# Designing a nanobody against a probable chorismate pyruvate-lyase

The target is a probable chorismate pyruvate-lyase from Alteromonadaceae.

Target sequence: MSLATEFPLTLDTQWFSPQAGAIPDFHLKNWLLDTGSLTERLQSHCRDFRVQVLSQQQAELMSNEQQLMDSDCSYVVREVLLYGEQNPWVFARSLLPETLCEGEHMGLSSLGNKPLGSLIFNDPRFIRQPFQITRIDGDNKLYQQLELSTDQPLWGRRSVFLFQEWKLMVSEVFLPQSPAYKLMGRKA

Starting nanobody, numbered sequentially rather than by an antibody scheme: EVQLLESGGGEVQPGGSLRLSCAASGFTLSLLLMSWYRQAPGKQREWVSTILLRRFIKYAESVKGRFTISRDNAKNTLYLQMSSLRAEDTAVYYCAKLKGAGDIDEDPSLAPQYWGQGTLVTVKP

Predicted starting complex, target first:
Amino acid sequence: MSLATEFPLTLDTQWFSPQAGAIPDFHLKNWLLDTGSLTERLQSHCRDFRVQVLSQQQAELMSNEQQLMDSDCSYVVREVLLYGEQNPWVFARSLLPETLCEGEHMGLSSLGNKPLGSLIFNDPRFIRQPFQITRIDGDNKLYQQLELSTDQPLWGRRSVFLFQEWKLMVSEVFLPQSPAYKLMGRKA
Amino acid sequence: EVQLLESGGGEVQPGGSLRLSCAASGFTLSLLLMSWYRQAPGKQREWVSTILLRRFIKYAESVKGRFTISRDNAKNTLYLQMSSLRAEDTAVYYCAKLKGAGDIDEDPSLAPQYWGQGTLVTVKP
Repeated sequence: MSLATEFPLTLDTQWFSPQAGAIPDFHLKNWLLDTGSLTERLQSHCRDFRVQVLSQQQAELMSNEQQLMDSDCSYVVREVLLYGEQNPWVFARSLLPETLCEGEHMGLSSLGNKPLGSLIFNDPRFIRQPFQITRIDGDNKLYQQLELSTDQPLWGRRSVFLFQEWKLMVSEVFLPQSPAYKLMGRKA
Repeated sequence: EVQLLESGGGEVQPGGSLRLSCAASGFTLSLLLMSWYRQAPGKQREWVSTILLRRFIKYAESVKGRFTISRDNAKNTLYLQMSSLRAEDTAVYYCAKLKGAGDIDEDPSLAPQYWGQGTLVTVKP
């Protein structure tokens, strides 16, 4: 009964820099550390790509995010699910400075179901900082919050982006049905 | 293969309750848009409710406060708890898996991709 999910969700996990041997699988490593547009890569793996916004609202950052972001700035936290072939592939959480969202030229406050990554990746004024990655085990609150039906470990990544005086953060967790995980014997 | 199998329909007196079930096979319900629809005799099929997560649920105005959609991921089953039933709730009820396009907040009746066979609910006059 008390399992109702409150948004924004709690992505409370430990983040670390990628190092040799940290990622157990070459296929997964290729997805996690891909410096290209994740949105475009996901779109290339399906005919039907959709974004479902879970929440987009001002909210306080988690402590593991605050250390990387500006402390005297208010943030809009945007959380979405990315679907390919109608399967949930990615949970994404973005931290967007509120003053940046107010700019008309960016369109961030009115983004809706449009993928944020396309806006950021195709604009050279956004400077991506190095990835951090995480492994999320089945006892993490995110499993209950997303009501996942499996306890398999999930992998995620995040980057800070620099844009003028602002910092943004984008975090992406690959969900069980994502093409980032090998599924032996599975045929599409 | 994808299959949706509804059950739990039957006859009930006005003001009564029923719980409908929809067993899914061939896919996992987790994080998918799932809906109930109903079709009364001589009428078009109409949307009843859609669920993504417990905090992400929409209902048709005619059933708000009386019907509760839920799911049990361990059983891969969608539910519709119906209470305070009225004669106008008499219909065949269908479970549907939605194509996940669009904004559930603006159009919770997104086009169904797969349908179940339906289960009949009759509320006596």

Every structure and binding outcome here is a computational prediction, not a measurement.

## Round 1: R55H

Binder Arg55, in CDR2, lies against the target's Thr5 and Phe7. For binding to the target, R55H is predicted to be beneficial, and this variant becomes the reference, the best design so far. His55 touches only Thr5. The contacts do not explain the gain, though a compact, mostly neutral ring may fit better beside the target's N-terminal segment.

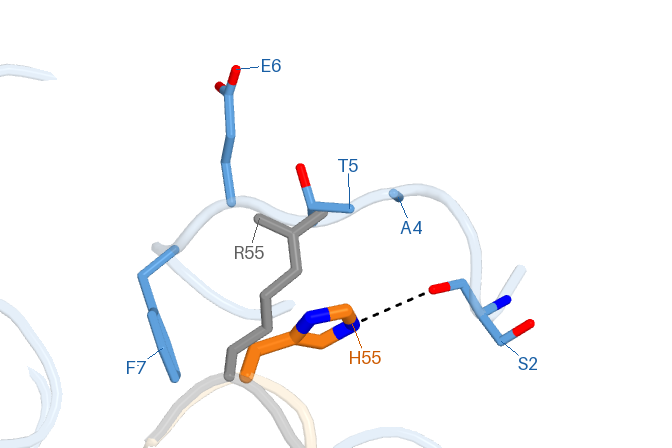
R55H near target Thr5, Glu6 and Phe7, with the old side chain gray, the new one orange and target residues blue. Here and below, any dashes link polar atoms that lie close in one sampled model; only those that persist from model to model count as bonds in the text.

## Round 2: L31M

In CDR1, Leu31 nestles among target Pro88, Leu146 and Leu148, while its backbone hydrogen-bonds to target Tyr83. Following L31M, the target is expected to be bound worse than by the reference, so leucine stays.

Methionine keeps those contacts and also reaches target Leu81 and Leu175. Touching more residues need not mean fitting better: the longer, more flexible chain may be costlier to hold in place.

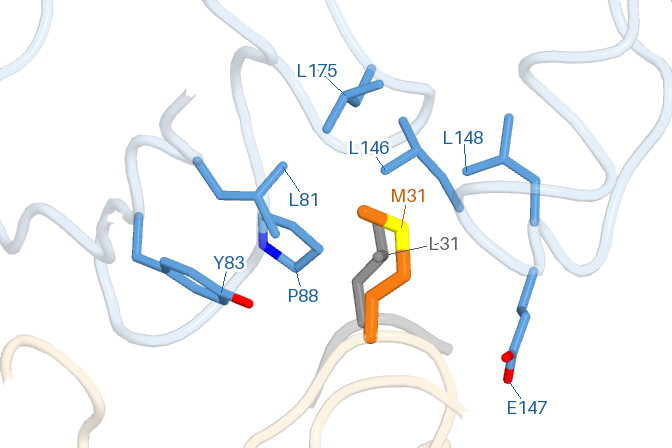
L31M among target Leu81, Tyr83, Pro88, Leu146, Leu148 and Leu175.

## Round 3: G100I

Gly100, in CDR3, has no side chain and offers only a backbone hydrogen bond to target Arg50. Once G100I is made, the binder is predicted to grip the target more tightly than the reference does. The new reference carries both R55H and G100I.

Ile100 rests against target Arg50 and Tyr83, and its backbone now bonds to target Gln86. Binder Leu53 also gains contact with target Leu54. The branched side chain probably covers surface that glycine leaves bare, and it may stiffen the loop.

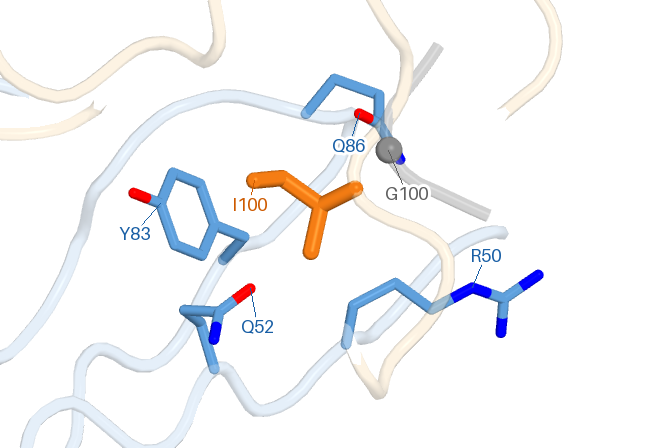
G100I with target Arg50, Gln52, Tyr83 and Gln86.

## Round 4: L31Q

In the current reference, binder Leu31 touches target Leu81 as well as Pro88, Leu146 and Leu148. Given L31Q, predicted binding drops sharply, and the substitution is discarded.

Gln31 retains Pro88 and the backbone bond to target Tyr83, but trades the leucine contacts for hydrogen bonds to the backbone of target Leu146 and Glu147. Binder Ser30 and Asn73 lose their bonds to the Glu147 backbone, with Asn73 switching to its side chain. The new bonds apparently cannot repay the cost of placing an amide in a hydrophobic patch.

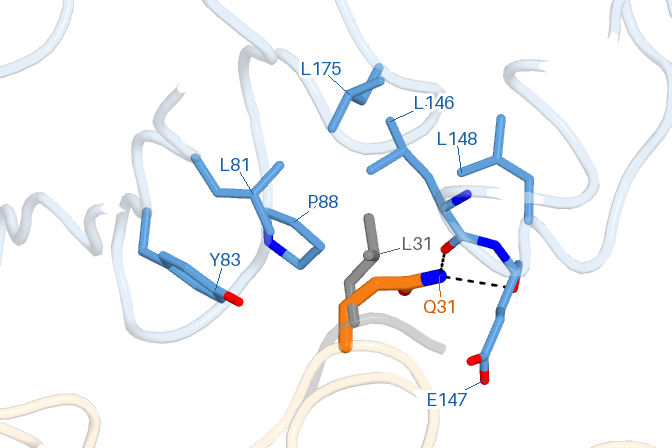
L31Q among target Leu81, Tyr83, Pro88, Leu146, Glu147 and Leu148.

## Round 5: F56L

Phe56, in CDR2, leans on target Phe7 and Leu54. When F56L is introduced into the reference, modelled binding holds steady, and Phe56 is retained. Leucine reaches the same partners, which suggests that an aromatic ring is not essential here.

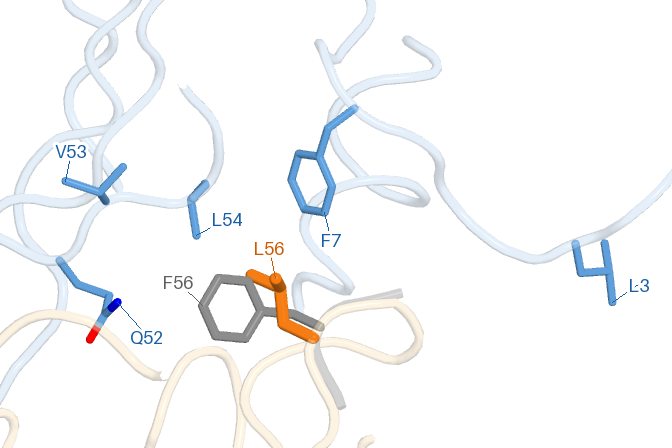
F56L beside target Phe7, Gln52 and Leu54.

## Round 6: H55R

Binder His55 now sits against target Glu6, and H55R restores the starting residue with Ile100 present. For predicted binding, this reversal is detrimental, so histidine remains.

Arginine spreads over target Thr5, Glu6 and Phe7 and hydrogen-bonds to the Glu6 backbone, while binder Leu53 loses touch with Phe7. The result agrees with round 1, and the long side chain may be disturbing its neighbour's packing.

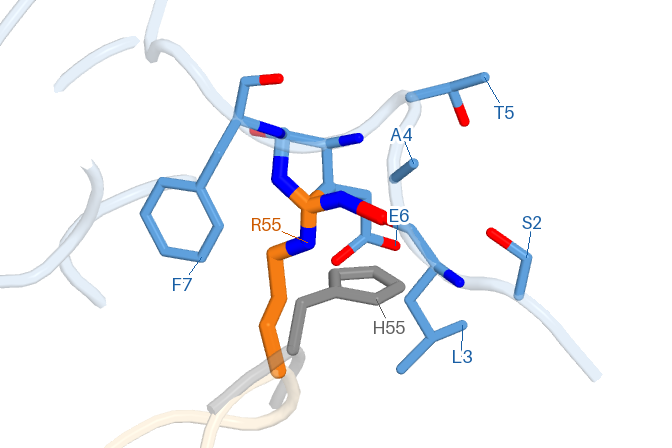
H55R alongside target Thr5, Glu6 and Phe7.

## Round 7: H55P

The same binder histidine, in contact with target Glu6, is changed to proline. Following H55P, the target is predicted to be bound less well than by the reference, which keeps His55.

Pro55 meets target Thr5 and Phe7, but binder Leu53 parts from Phe7 and binder Leu31 from target Leu148. Proline's constrained backbone may reshape CDR2. Like arginine, it seems to engage Phe7 at the expense of Leu53.

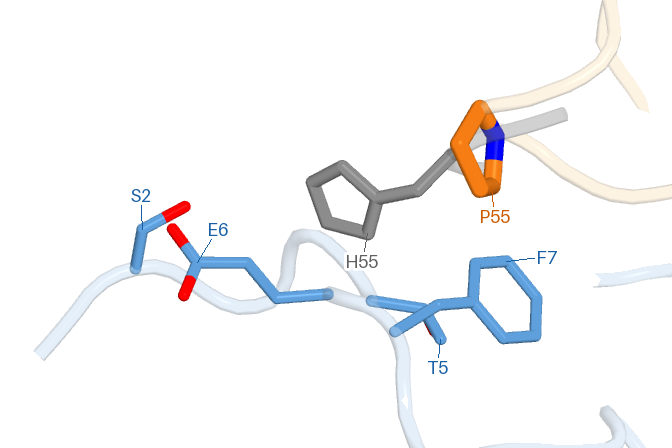
H55P near target Ser2, Thr5, Glu6 and Phe7.

## Round 8: K99Q

Lys99, in CDR3, lies along target Gln86. Once K99Q is made, the binder is expected to hold the target about as tightly as the reference does, and the substitution is not adopted.

Gln99 only grazes Gln86, while binder His55 picks up a contact with target Leu3. Neither the lysine's charge nor its contact appears to contribute much.

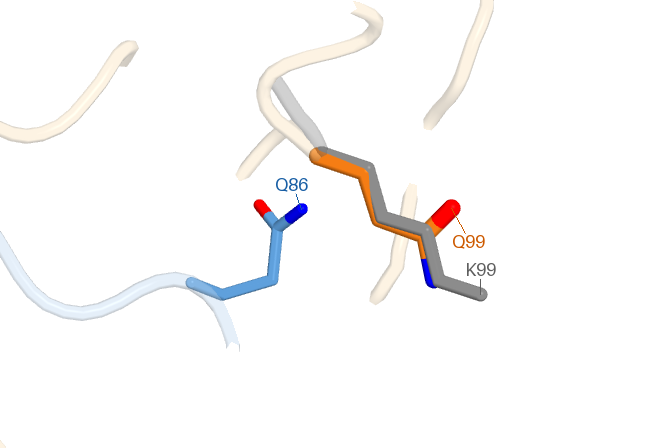
K99Q next to target Gln86.

## Round 9: F56N

Binder Phe56, which touches target Phe7 and Leu54, is replaced by a small polar residue. Computed binding, given F56N, drops, and the reference is unchanged.

Asn56 still meets Phe7 but no longer reaches Leu54. Since leucine is tolerated here, the likely requirement is a nonpolar side chain large enough to span both partners.

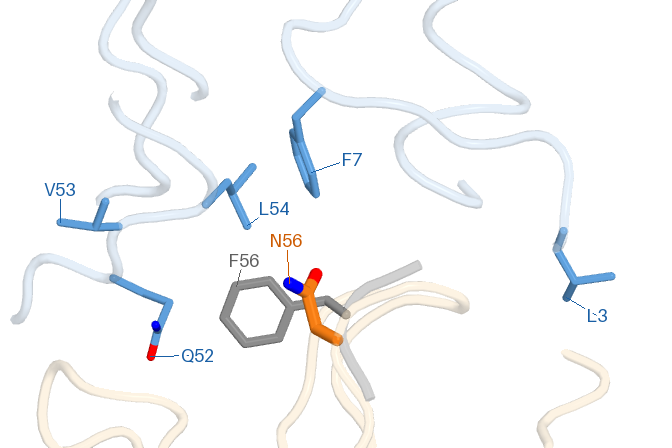
F56N beside target Phe7, Gln52 and Leu54.

## Round 10: S30H

Ser30, in CDR1, hydrogen-bonds to the backbone of target Glu147. When S30H is introduced into the reference, predicted binding declines, so serine stays.

His30 bonds to the backbone of target Leu146 and Glu147 and presses against Glu147 and Leu148. However, binder Leu31 loses target Leu148, and binder Leu53 loses target Phe7 and Leu54. The bulkier ring probably makes its own contacts by displacing nearby hydrophobic ones.

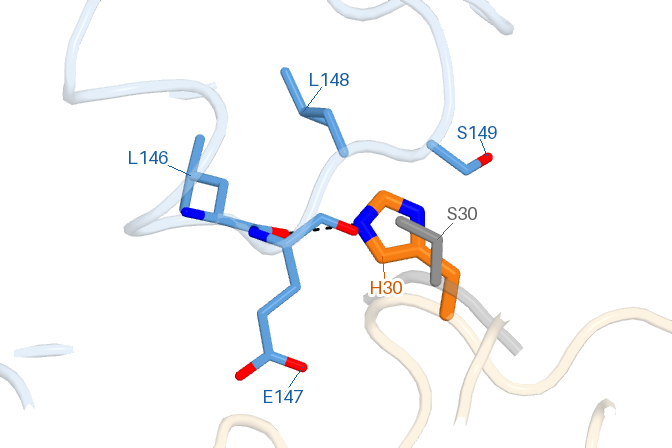
S30H with target Leu146, Glu147, Leu148 and Ser149.

## Round 11: L52N

Binder Leu52, in CDR2, rests on the target's Gln52. For binding to the target, L52N is predicted to be strongly detrimental, and it is not carried forward.

Asn52 forms a hydrogen bond to target Gln52, but binder Leu53 and Phe56 both come away from target Phe7. Leucine's nonpolar bulk may seat the whole loop. A polar target residue does not necessarily call for a polar partner.

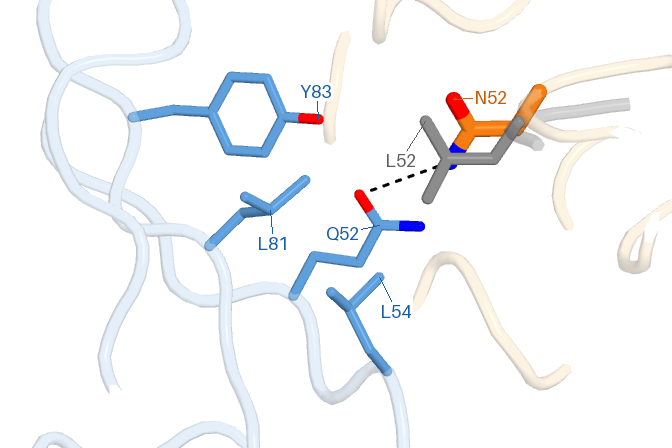
L52N facing target Gln52, Leu54, Leu81 and Tyr83.

## Round 12: R54Y

Arg54, in CDR2, lies against target Glu147, forming a salt bridge and a hydrogen bond from its own backbone. It also bonds to the backbone of target Gln144. Following R54Y, the target is expected to be bound more weakly than by the reference, so arginine is kept.

Tyr54 preserves the backbone bond to Glu147 and touches target Leu3. The salt bridge and the Gln144 bond disappear, and binder Phe56 loses target Phe7. Removing a positive charge beside the glutamate is a plausible cause.

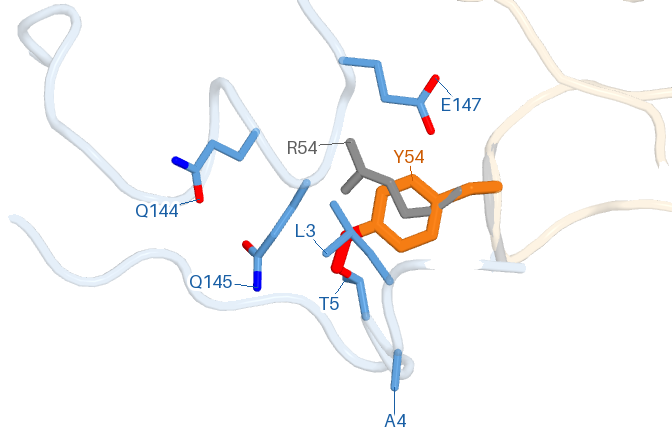
R54Y with target Leu3, Gln144, Gln145 and Glu147.

## Round 13: L53Q

Binder Leu53 bridges separate stretches of the target, touching Phe7, Leu54, Leu146 and Glu147. Once L53Q is made, the binder is predicted to grip far more loosely than the reference does, and leucine is retained.

Gln53 gives up that packing for a hydrogen bond to the backbone of target Gln145. Binder Leu52 also loses target Gln52, and binder Phe56 loses target Phe7. As at position 31, glutamine seems unable to replace a hydrophobic anchor.

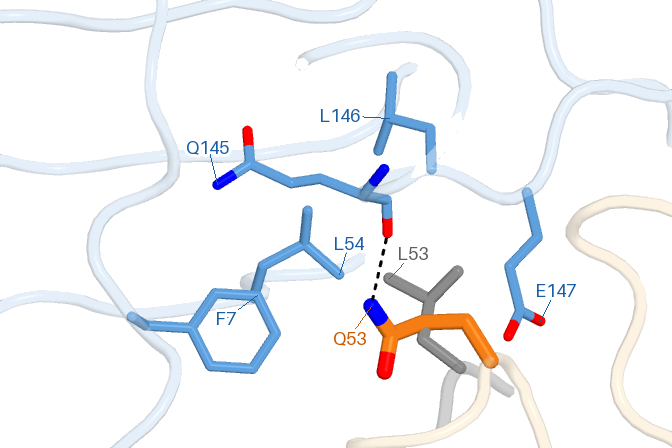
L53Q among target Phe7, Leu54, Gln145, Leu146 and Glu147.

## Round 14: I104L

Ile104, in CDR3, makes no lasting contact with the target. Given I104L, modelled binding stays level, and the reference keeps isoleucine.

Leu104 likewise finds no consistent partner, and binder Leu53 loses its contact with target Leu54 at no evident cost. A conservative change away from the interface probably has little to influence.

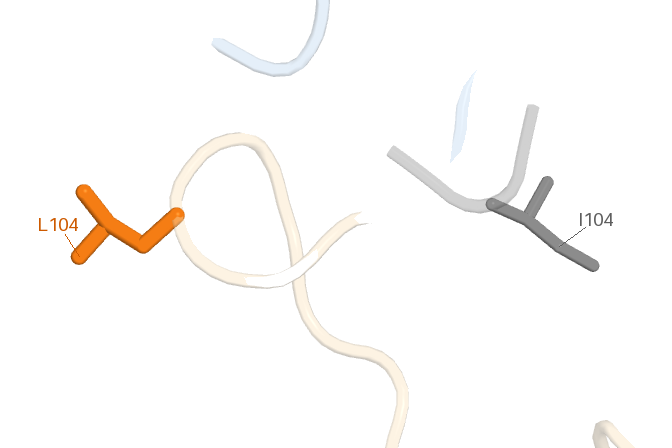
I104L, with the old binder laid onto the new pose and no target residue close enough to draw.

## Round 15: L52G

Glycine at binder position 52 removes the leucine side chain that contacts target Gln52. When L52G is introduced into the reference, predicted binding declines steeply, so Leu52 stays.

The variant cannot be placed reliably on the target, leaving no new contacts to interpret. Together with L52N, it suggests that this position needs hydrophobic bulk, perhaps to support CDR2.

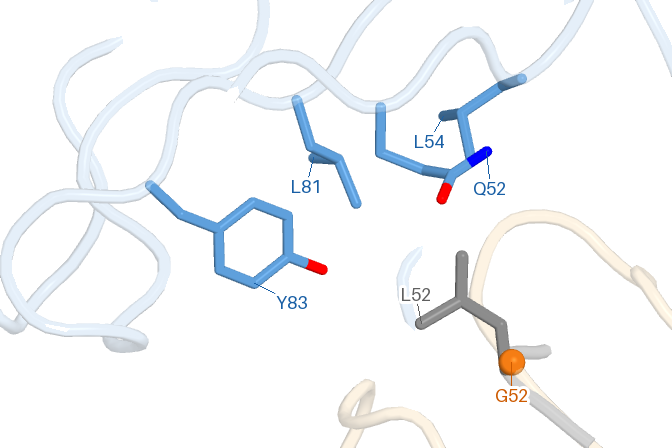
L52G, with the variant laid onto the earlier design's pose near target Gln52, Leu54, Leu81 and Tyr83.

## What this target wants from a binder

The best design combines R55H and G100I. It is predicted to bind far better than the starting nanobody, although confidence in its modelled interface is only moderate.

Final sequence: EVQLLESGGGEVQPGGSLRLSCAASGFTLSLLLMSWYRQAPGKQREWVSTILLRHFIKYAESVKGRFTISRDNAKNTLYLQMSSLRAEDTAVYYCAKLKIAGDIDEDPSLAPQYWGQGTLVTVKP

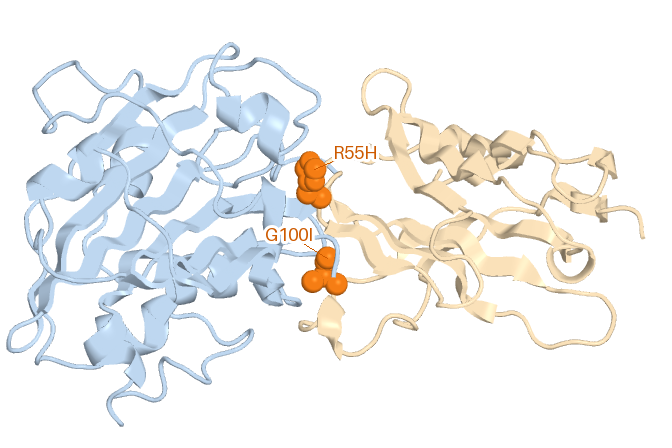
The final complex, with the target pale blue, the binder pale orange and the substituted side chains His55 and Ile100 as orange spheres.

The predictions favor leucines at binder positions 31, 52 and 53, where polar replacements bring large losses. Leu31 occupies the target patch of Leu81, Pro88, Leu146 and Leu148, Leu52 covers target Gln52, and Leu53 links target Phe7, Leu54 and Leu146. Binder position 56 accepts phenylalanine or leucine, and isoleucine at 100 adds packing against target Arg50 and Tyr83.

Polar contacts centre on target Glu147, which forms salt bridges with binder Arg54 and Arg71 and offers its backbone to binder Ser30 and Asn73. The framework residues Arg71 and Asn73 remain untested. Among the residues tried, the predictions prefer a small serine at 30, a positive arginine at 54 and histidine at 55, while positions 99 and 104 tolerate the changes made.

They disfavor amides at positions 31, 52, 53 and 56, methionine at 31, glycine at 52, and substitutions that gain local contacts while loosening the hydrophobic packing around them.